# Binder mutations against an OmpR/PhoB-type domain-containing protein

Target, an OmpR/PhoB-type domain-containing protein: MFVRWPAQIDLRNRCKRDGVPRLLVVEAGARPPVCNDPFEDWVRAPISREDLDARVKALQNRLDDRQIPTLDSAGTLSYGPHSITISNVQTELMELLIEHFGEVVYRHELTQRLAERVQRPTRNSLDLHIMRLRRRLLPTDLVIRTAWGRGYALETEAG

Starting binder: GPEEKYKRIVNMVDNMNEKGYKELVKEINALVQDEEDKKDYKDFALELYELAVDYRTSNLSEEVKREIYKLMFEIAEFIINGLEESERKLEQ

Predicted starting complex, target first:
Amino acid sequence: MFVRWPAQIDLRNRCKRDGVPRLLVVEAGARPPVCNDPFEDWVRAPISREDLDARVKALQNRLDDRQIPTLDSAGTLSYGPHSITISNVQTELMELLIEHFGEVVYRHELTQRLAERVQRPTRNSLDLHIMRLRRRLLPTDLVIRTAWGRGYALETEAG
Amino acid sequence: GPEEKYKRIVNMVDNMNEKGYKELVKEINALVQDEEDKKDYKDFALELYELAVDYRTSNLSEEVKREIYKLMFEIAEFIINGLEESERKLEQ
């Protein structure tokens, strides 16, 4: 959404309320707005098409970064409005799954990471830990998909 | 075939009460020969049973119950794949 600033303050406020990504186009002589919201950025016209495309892409990258789960050193997994605490073993697996968010992580890679942290894993230890992790993820929008014959992928319910 | 496996999975999930759990453990003990695998499949069976208890809790939203059921189905499928592999080994 392109919004003239400050002429279209009402439109900006509506977009902000509704969570609509927007780029504020600052009028000549006007002070630029303060954009603390990751869904908001500003430019001053005139602007080249190339520079405009770069600004739109930067805004979109910030939105995409907020759609990726984060995991802190205390084992707190955050995604959207949800935050849960996971075990040290679950943290090891989740770090690898987050690194490849939306992509299949092969079974041997996950098993290797698990073997570095878990004493005497069995051939089914990975699968058991994944099932326990899936149970922990139930209040979130995150899912772990089984890629039969390959491994596992961390994804969102929305796709 | 695939229809028979699907029905077996659904039957296991839908009957995962205390009796169903105990019968599953007996089946695992009878069919799975490797002791580490046997322990693992019993752990999966316990996880499935605990989810079934959660599923029957009336205080959960329909959305949460639907996600619990999906997870139960996946665990049951994993168990049944292992039991079917064990059945084939016994036939050899």

Every structure and binding outcome here comes from a computed prediction of the interface, not from a measurement.

## F44->A and F78->Y

Predicted affinity falls sharply when the starting binder, the first incumbent, takes F44->A and F78->Y. In the incumbent, F44 on helix 3 rests against target D127, L128 and M131, and F78 on helix 4 also meets D127. The mutant has no reliable pose. Alanine probably leaves a hydrophobic gap, though the added tyrosine hydroxyl may also matter.

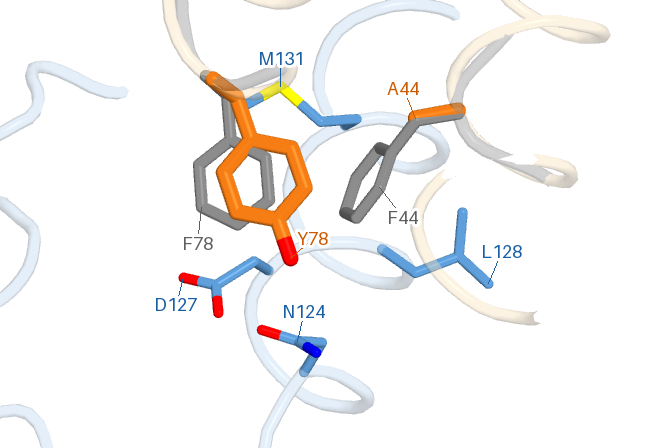
F44->A and F78->Y overlaid on the incumbent's pose, with old side chains gray, new ones orange, and target N124, D127, L128 and M131 blue. In every panel, a dashed line is a polar contact in that particular model; only those that persist from model to model count as bonds in the text.

## E36->Y and Y41->T

Together, E36->Y and Y41->T are predicted to weaken binding greatly. On helix 3, E36 lies against target T122, while Y41 only grazes target N124. No dependable pose remains to show whether added bulk, lost charge or the missing ring at 41 is responsible.

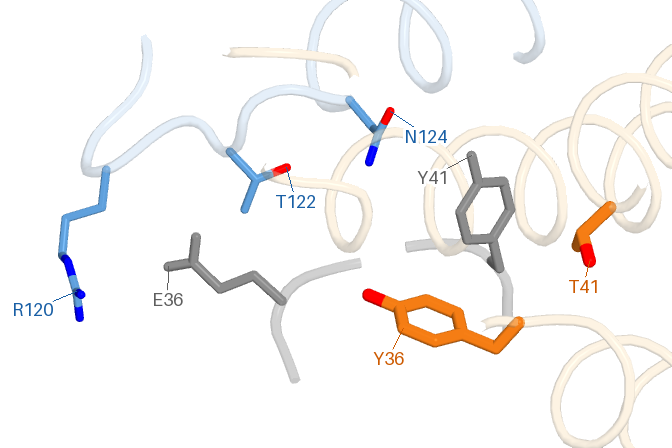
E36->Y and Y41->T overlaid on the incumbent's pose, near target R120, T122 and N124.

## D40->R

The D40->R design underperforms badly in silico. Binder D40, on helix 3, nestles against target T122 and N124 and hydrogen bonds to them. The mutant cannot be placed with confidence, and a long, positive arginine is probably a poor substitute for a short hydrogen bond acceptor.

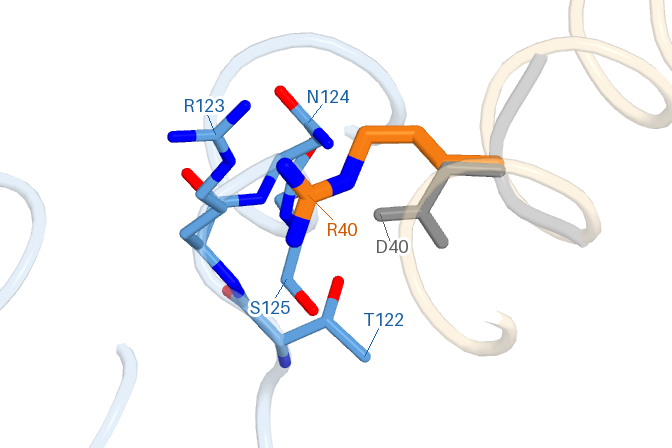
D40->R overlaid on the incumbent's pose, beside target T122, R123, N124 and S125.

## D40->N and L71->A

Combining D40->N with L71->A is predicted to impair binding severely. Asparagine keeps the size of D40 but offers target T122 and N124 a neutral amide. Alanine shortens L71, which leans from helix 4 onto target R134 and R135. The resulting pose is uncertain, and either mutation could be the cause.

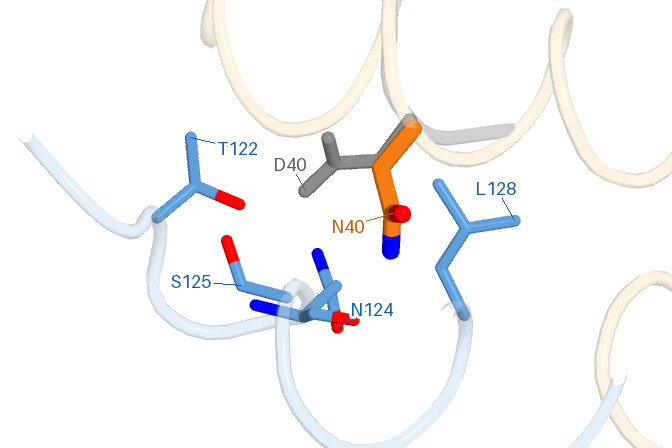
D40->N overlaid on the incumbent's pose, with target T122, N124, S125 and L128.

## E50->Y

With E50->Y, predicted affinity falls steeply. Binder E50, on helix 3, forms a salt bridge with target R135, which neutral tyrosine cannot do. No trustworthy pose emerges, suggesting that the site needs the charge or cannot accommodate the ring.

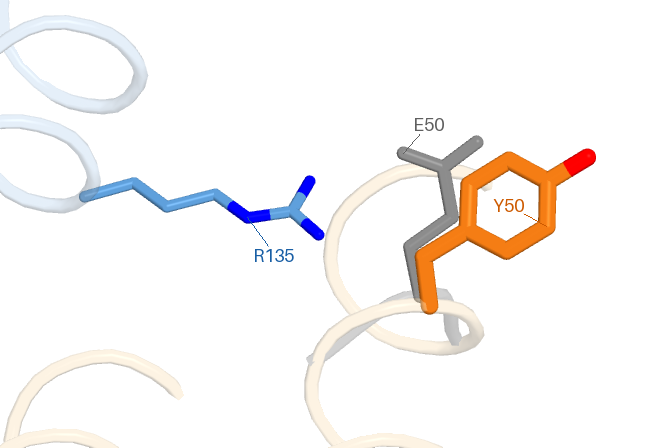
E50->Y overlaid on the incumbent's pose, next to target R135.

## D40->E and E74->R

The pair D40->E and E74->R is predicted to diminish binding greatly. Glutamate keeps the charge at 40 but may overreach the hydrogen bonds to target T122 and N124. On helix 4, arginine replaces the acid that pairs with target R134, inviting repulsion. Neither explanation is isolated, and the mutant's placement is unreliable.

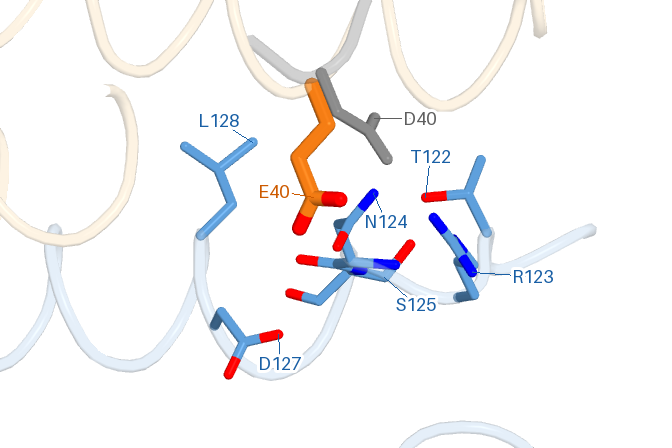
D40->E overlaid on the incumbent's pose, among target residues including T122, R123 and N124.

## F44->K and F78->R

A design carrying F44->K and F78->R underperforms by a wide margin in silico. The binder loses the rings that together cover target D127, L128 and M131, and has no credible pose. Although the new cations could in principle pair with D127, they probably cannot replace the nonpolar packing, particularly on an arginine-rich target surface.

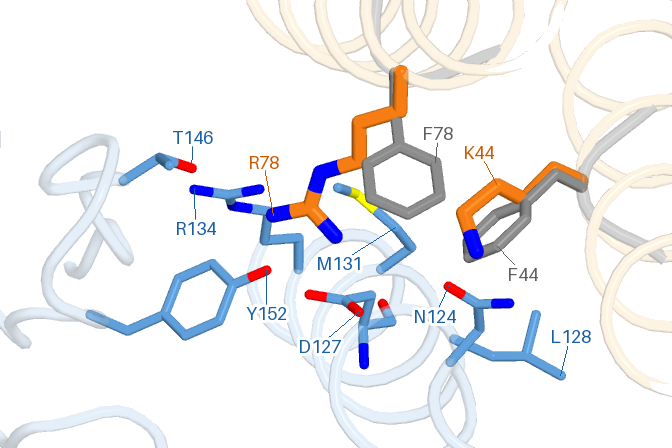
F44->K and F78->R overlaid on the incumbent's pose, with target residues including D127, L128, M131 and R134.

## D40->A

On its own, D40->A is predicted to weaken binding drastically. A methyl side chain cannot hydrogen bond to target T122 or N124, and the pose becomes uncertain. Since small alanine and large arginine both do poorly, the likely common cause is the loss of aspartate's polar contacts. The starting binder remains the incumbent.

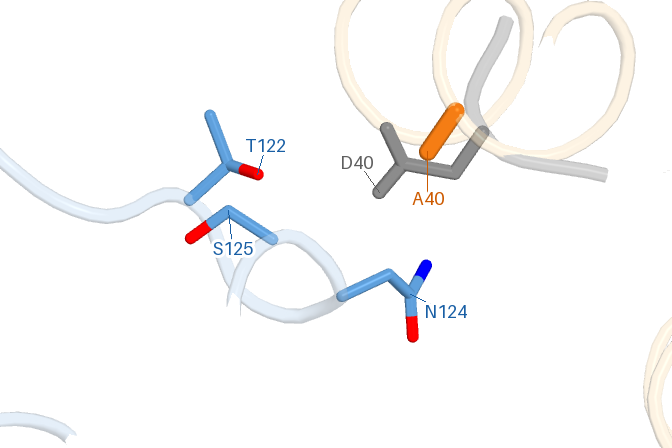
D40->A with target T122, N124 and S125.

## E67->K

Predicted affinity rises sharply with E67->K. Binder E67, on helix 4, sits near another acid, target E157. Lysine instead makes a salt bridge with E157 and a hydrogen bond to the backbone of target T140. Turning repulsion into attraction plausibly explains the gain, and this design becomes the incumbent.

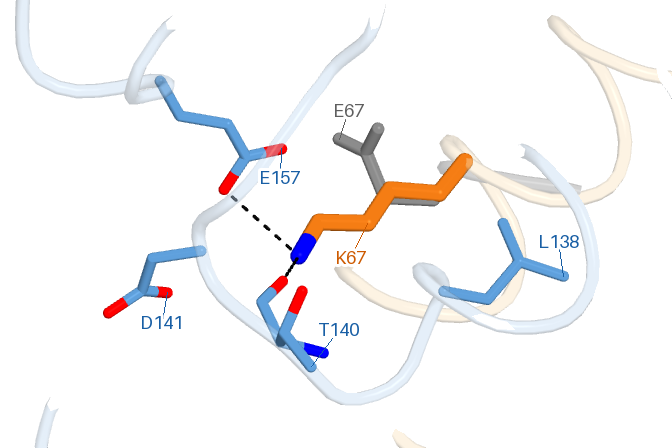
E67->K with target L138, T140, D141 and E157.

## E63->R and I68->T

Adding E63->R and I68->T is predicted to strengthen binding. On helix 4, E63 also lies close to target E157, whereas R63 forms salt bridges with target D141 and E157. Residue 68 only brushes target L138 before and after. Elsewhere, binder K89 is no longer near the like-charged target R123. The charge reversal is the likelier contributor, though it is not tested alone. Both mutations join K67 in the incumbent.

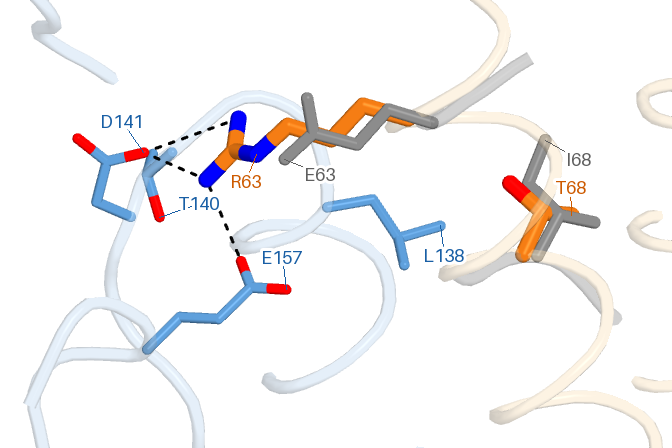
E63->R and I68->T with target L138, T140, D141 and E157.

## D37->N

D37->N leaves predicted affinity essentially unchanged. This helix 3 residue keeps its hydrogen bond to target N124 but loses its salt bridge with target R123, while binder F78 gains contact with N124. The bridge may be dispensable, or the new packing may offset its loss. The incumbent keeps D37.

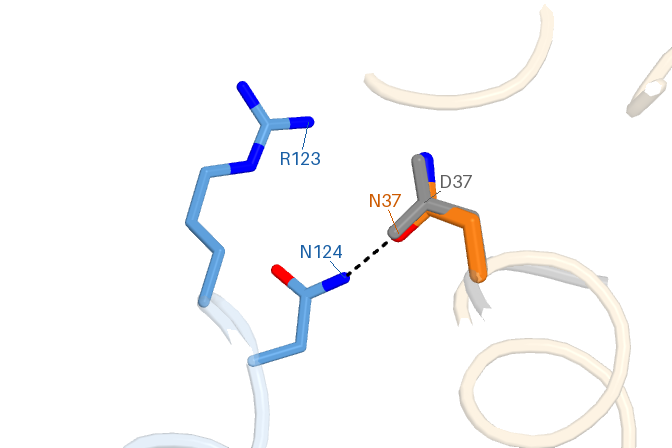
D37->N with target R123 and N124.

## R63->K and I75->T

The design with R63->K and I75->T roughly matches the incumbent in silico. Lysine preserves the salt bridges to target D141 and E157, suggesting that either cation serves. Threonine at 75, on helix 4, gives up most of isoleucine's contact with target M131 at no evident net cost. Neither mutation is carried forward.

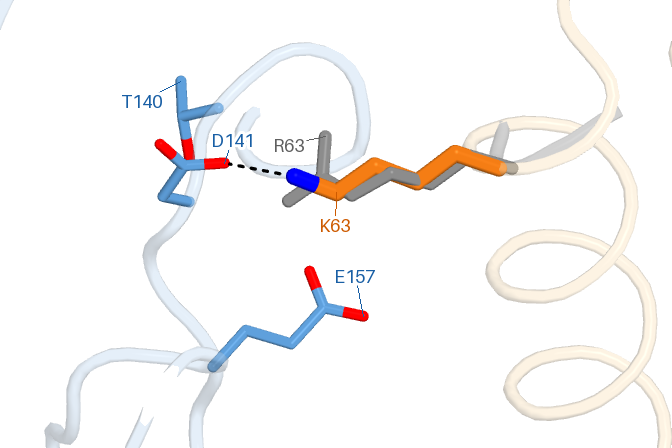
R63->K with target T140, D141 and E157.

## D34->A and R63->F

D34->A with R63->F is predicted to impair binding heavily. Binder D34, in a loop, only skims target R123, while R63 pairs with target D141 and E157. The mutant has no reliable pose. Lost salt bridges may not be the whole explanation, since the E67->K design holds its pose with glutamate at 63. A nonpolar ring among acids, or removal of the D34 charge, may add to the cost. The incumbent stands.

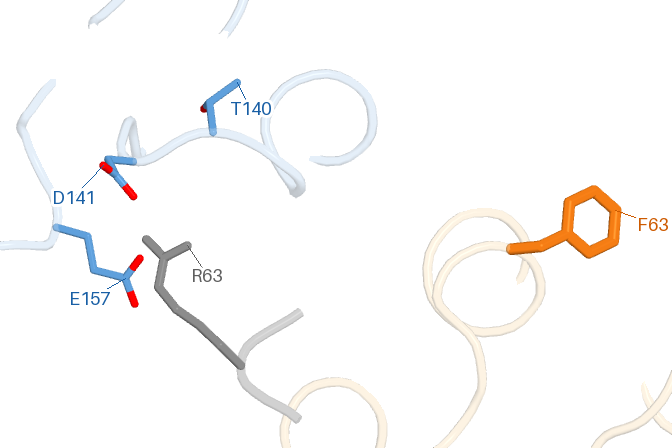
R63->F overlaid on the incumbent's pose, near target T140, D141 and E157.

## E36->D and E47->L

With E36->D and E47->L, both on helix 3, the design outperforms the incumbent in silico. D36 stays against target T122 and gains a salt bridge with target R120. L47 trades a salt bridge with target R135 for packing against target M131 and R132. Binder E50 and D54 still pair with R135, which may make the trade affordable. The credit cannot be divided, and both mutations enter the incumbent.

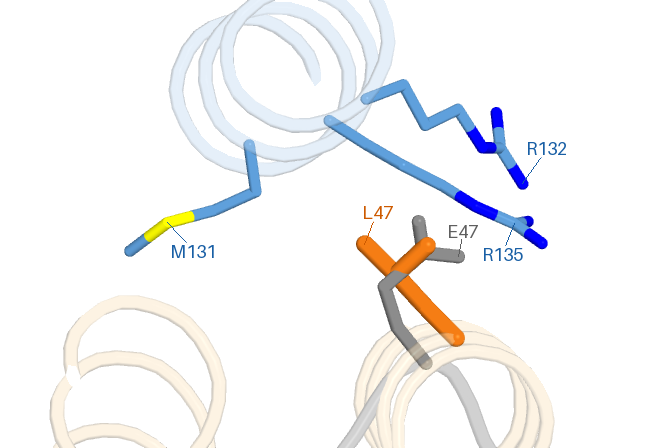
E47->L with target M131, R132 and R135.

## L71->S and E74->R

Predicted affinity falls with L71->S and E74->R. Binder L71 lies against target R134, R135 and L138, whereas serine hardly reaches R134 and L138. R74 loses the salt bridge with R134 and only grazes target M131. Binder F78 gains contact with M131, apparently too little to compensate. Both mutations are dropped.

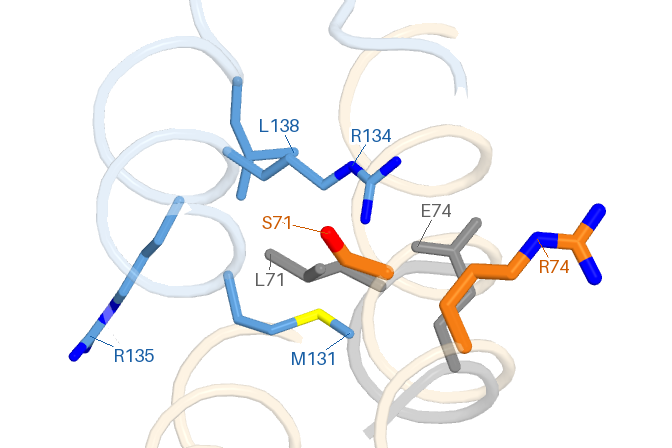
L71->S and E74->R with target M131, R134, R135 and L138.

## E36->D, E47->L, E63->R, E67->K and I68->T together

The best design overall carries these mutations and far outperforms the starting binder in silico, with a confidently predicted interface.

Final binder: GPEEKYKRIVNMVDNMNEKGYKELVKEINALVQDEDDKKDYKDFALLLYELAVDYRTSNLSERVKRKTYKLMFEIAEFIINGLEESERKLEQ

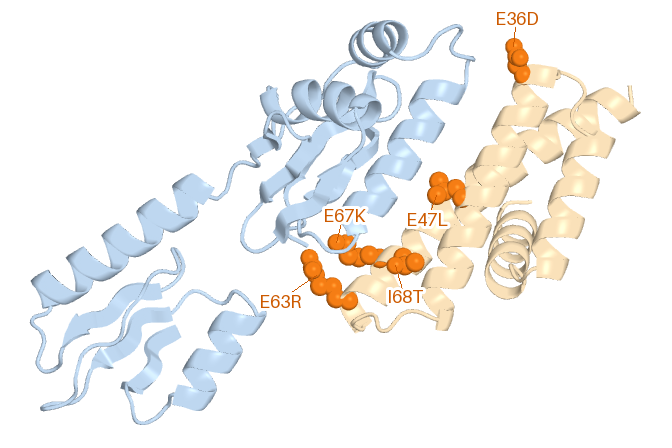
The final complex, with the target pale blue, the binder pale orange and side chains that differ from the start as orange spheres.

## What the predictions favor

The predictions favor a binder whose helices 3 and 4 match the target's charges locally. Acids at binder 36, 50, 54 and 74 meet target R120, R135 and R134. By contrast, the target's acidic D141 and E157 call for lysine at binder 67, the clearest single gain, and arginine or lysine at 63.

Binder 40 is best left as aspartate, hydrogen bonded to target T122 and N124. The favored designs also cover the target helix from D127 to L138 with hydrophobic side chains: F44, L47, L71 and F78, although the evidence for each comes from paired mutations. Binder 37 and 75 appear more tolerant.

The predictions argue against replacing binder D40 or E50, or placing acids near target E157. Less directly, they disfavor a small or charged residue at binder 44, an aromatic at 63, a short side chain at 71 and arginine at 74 or 78.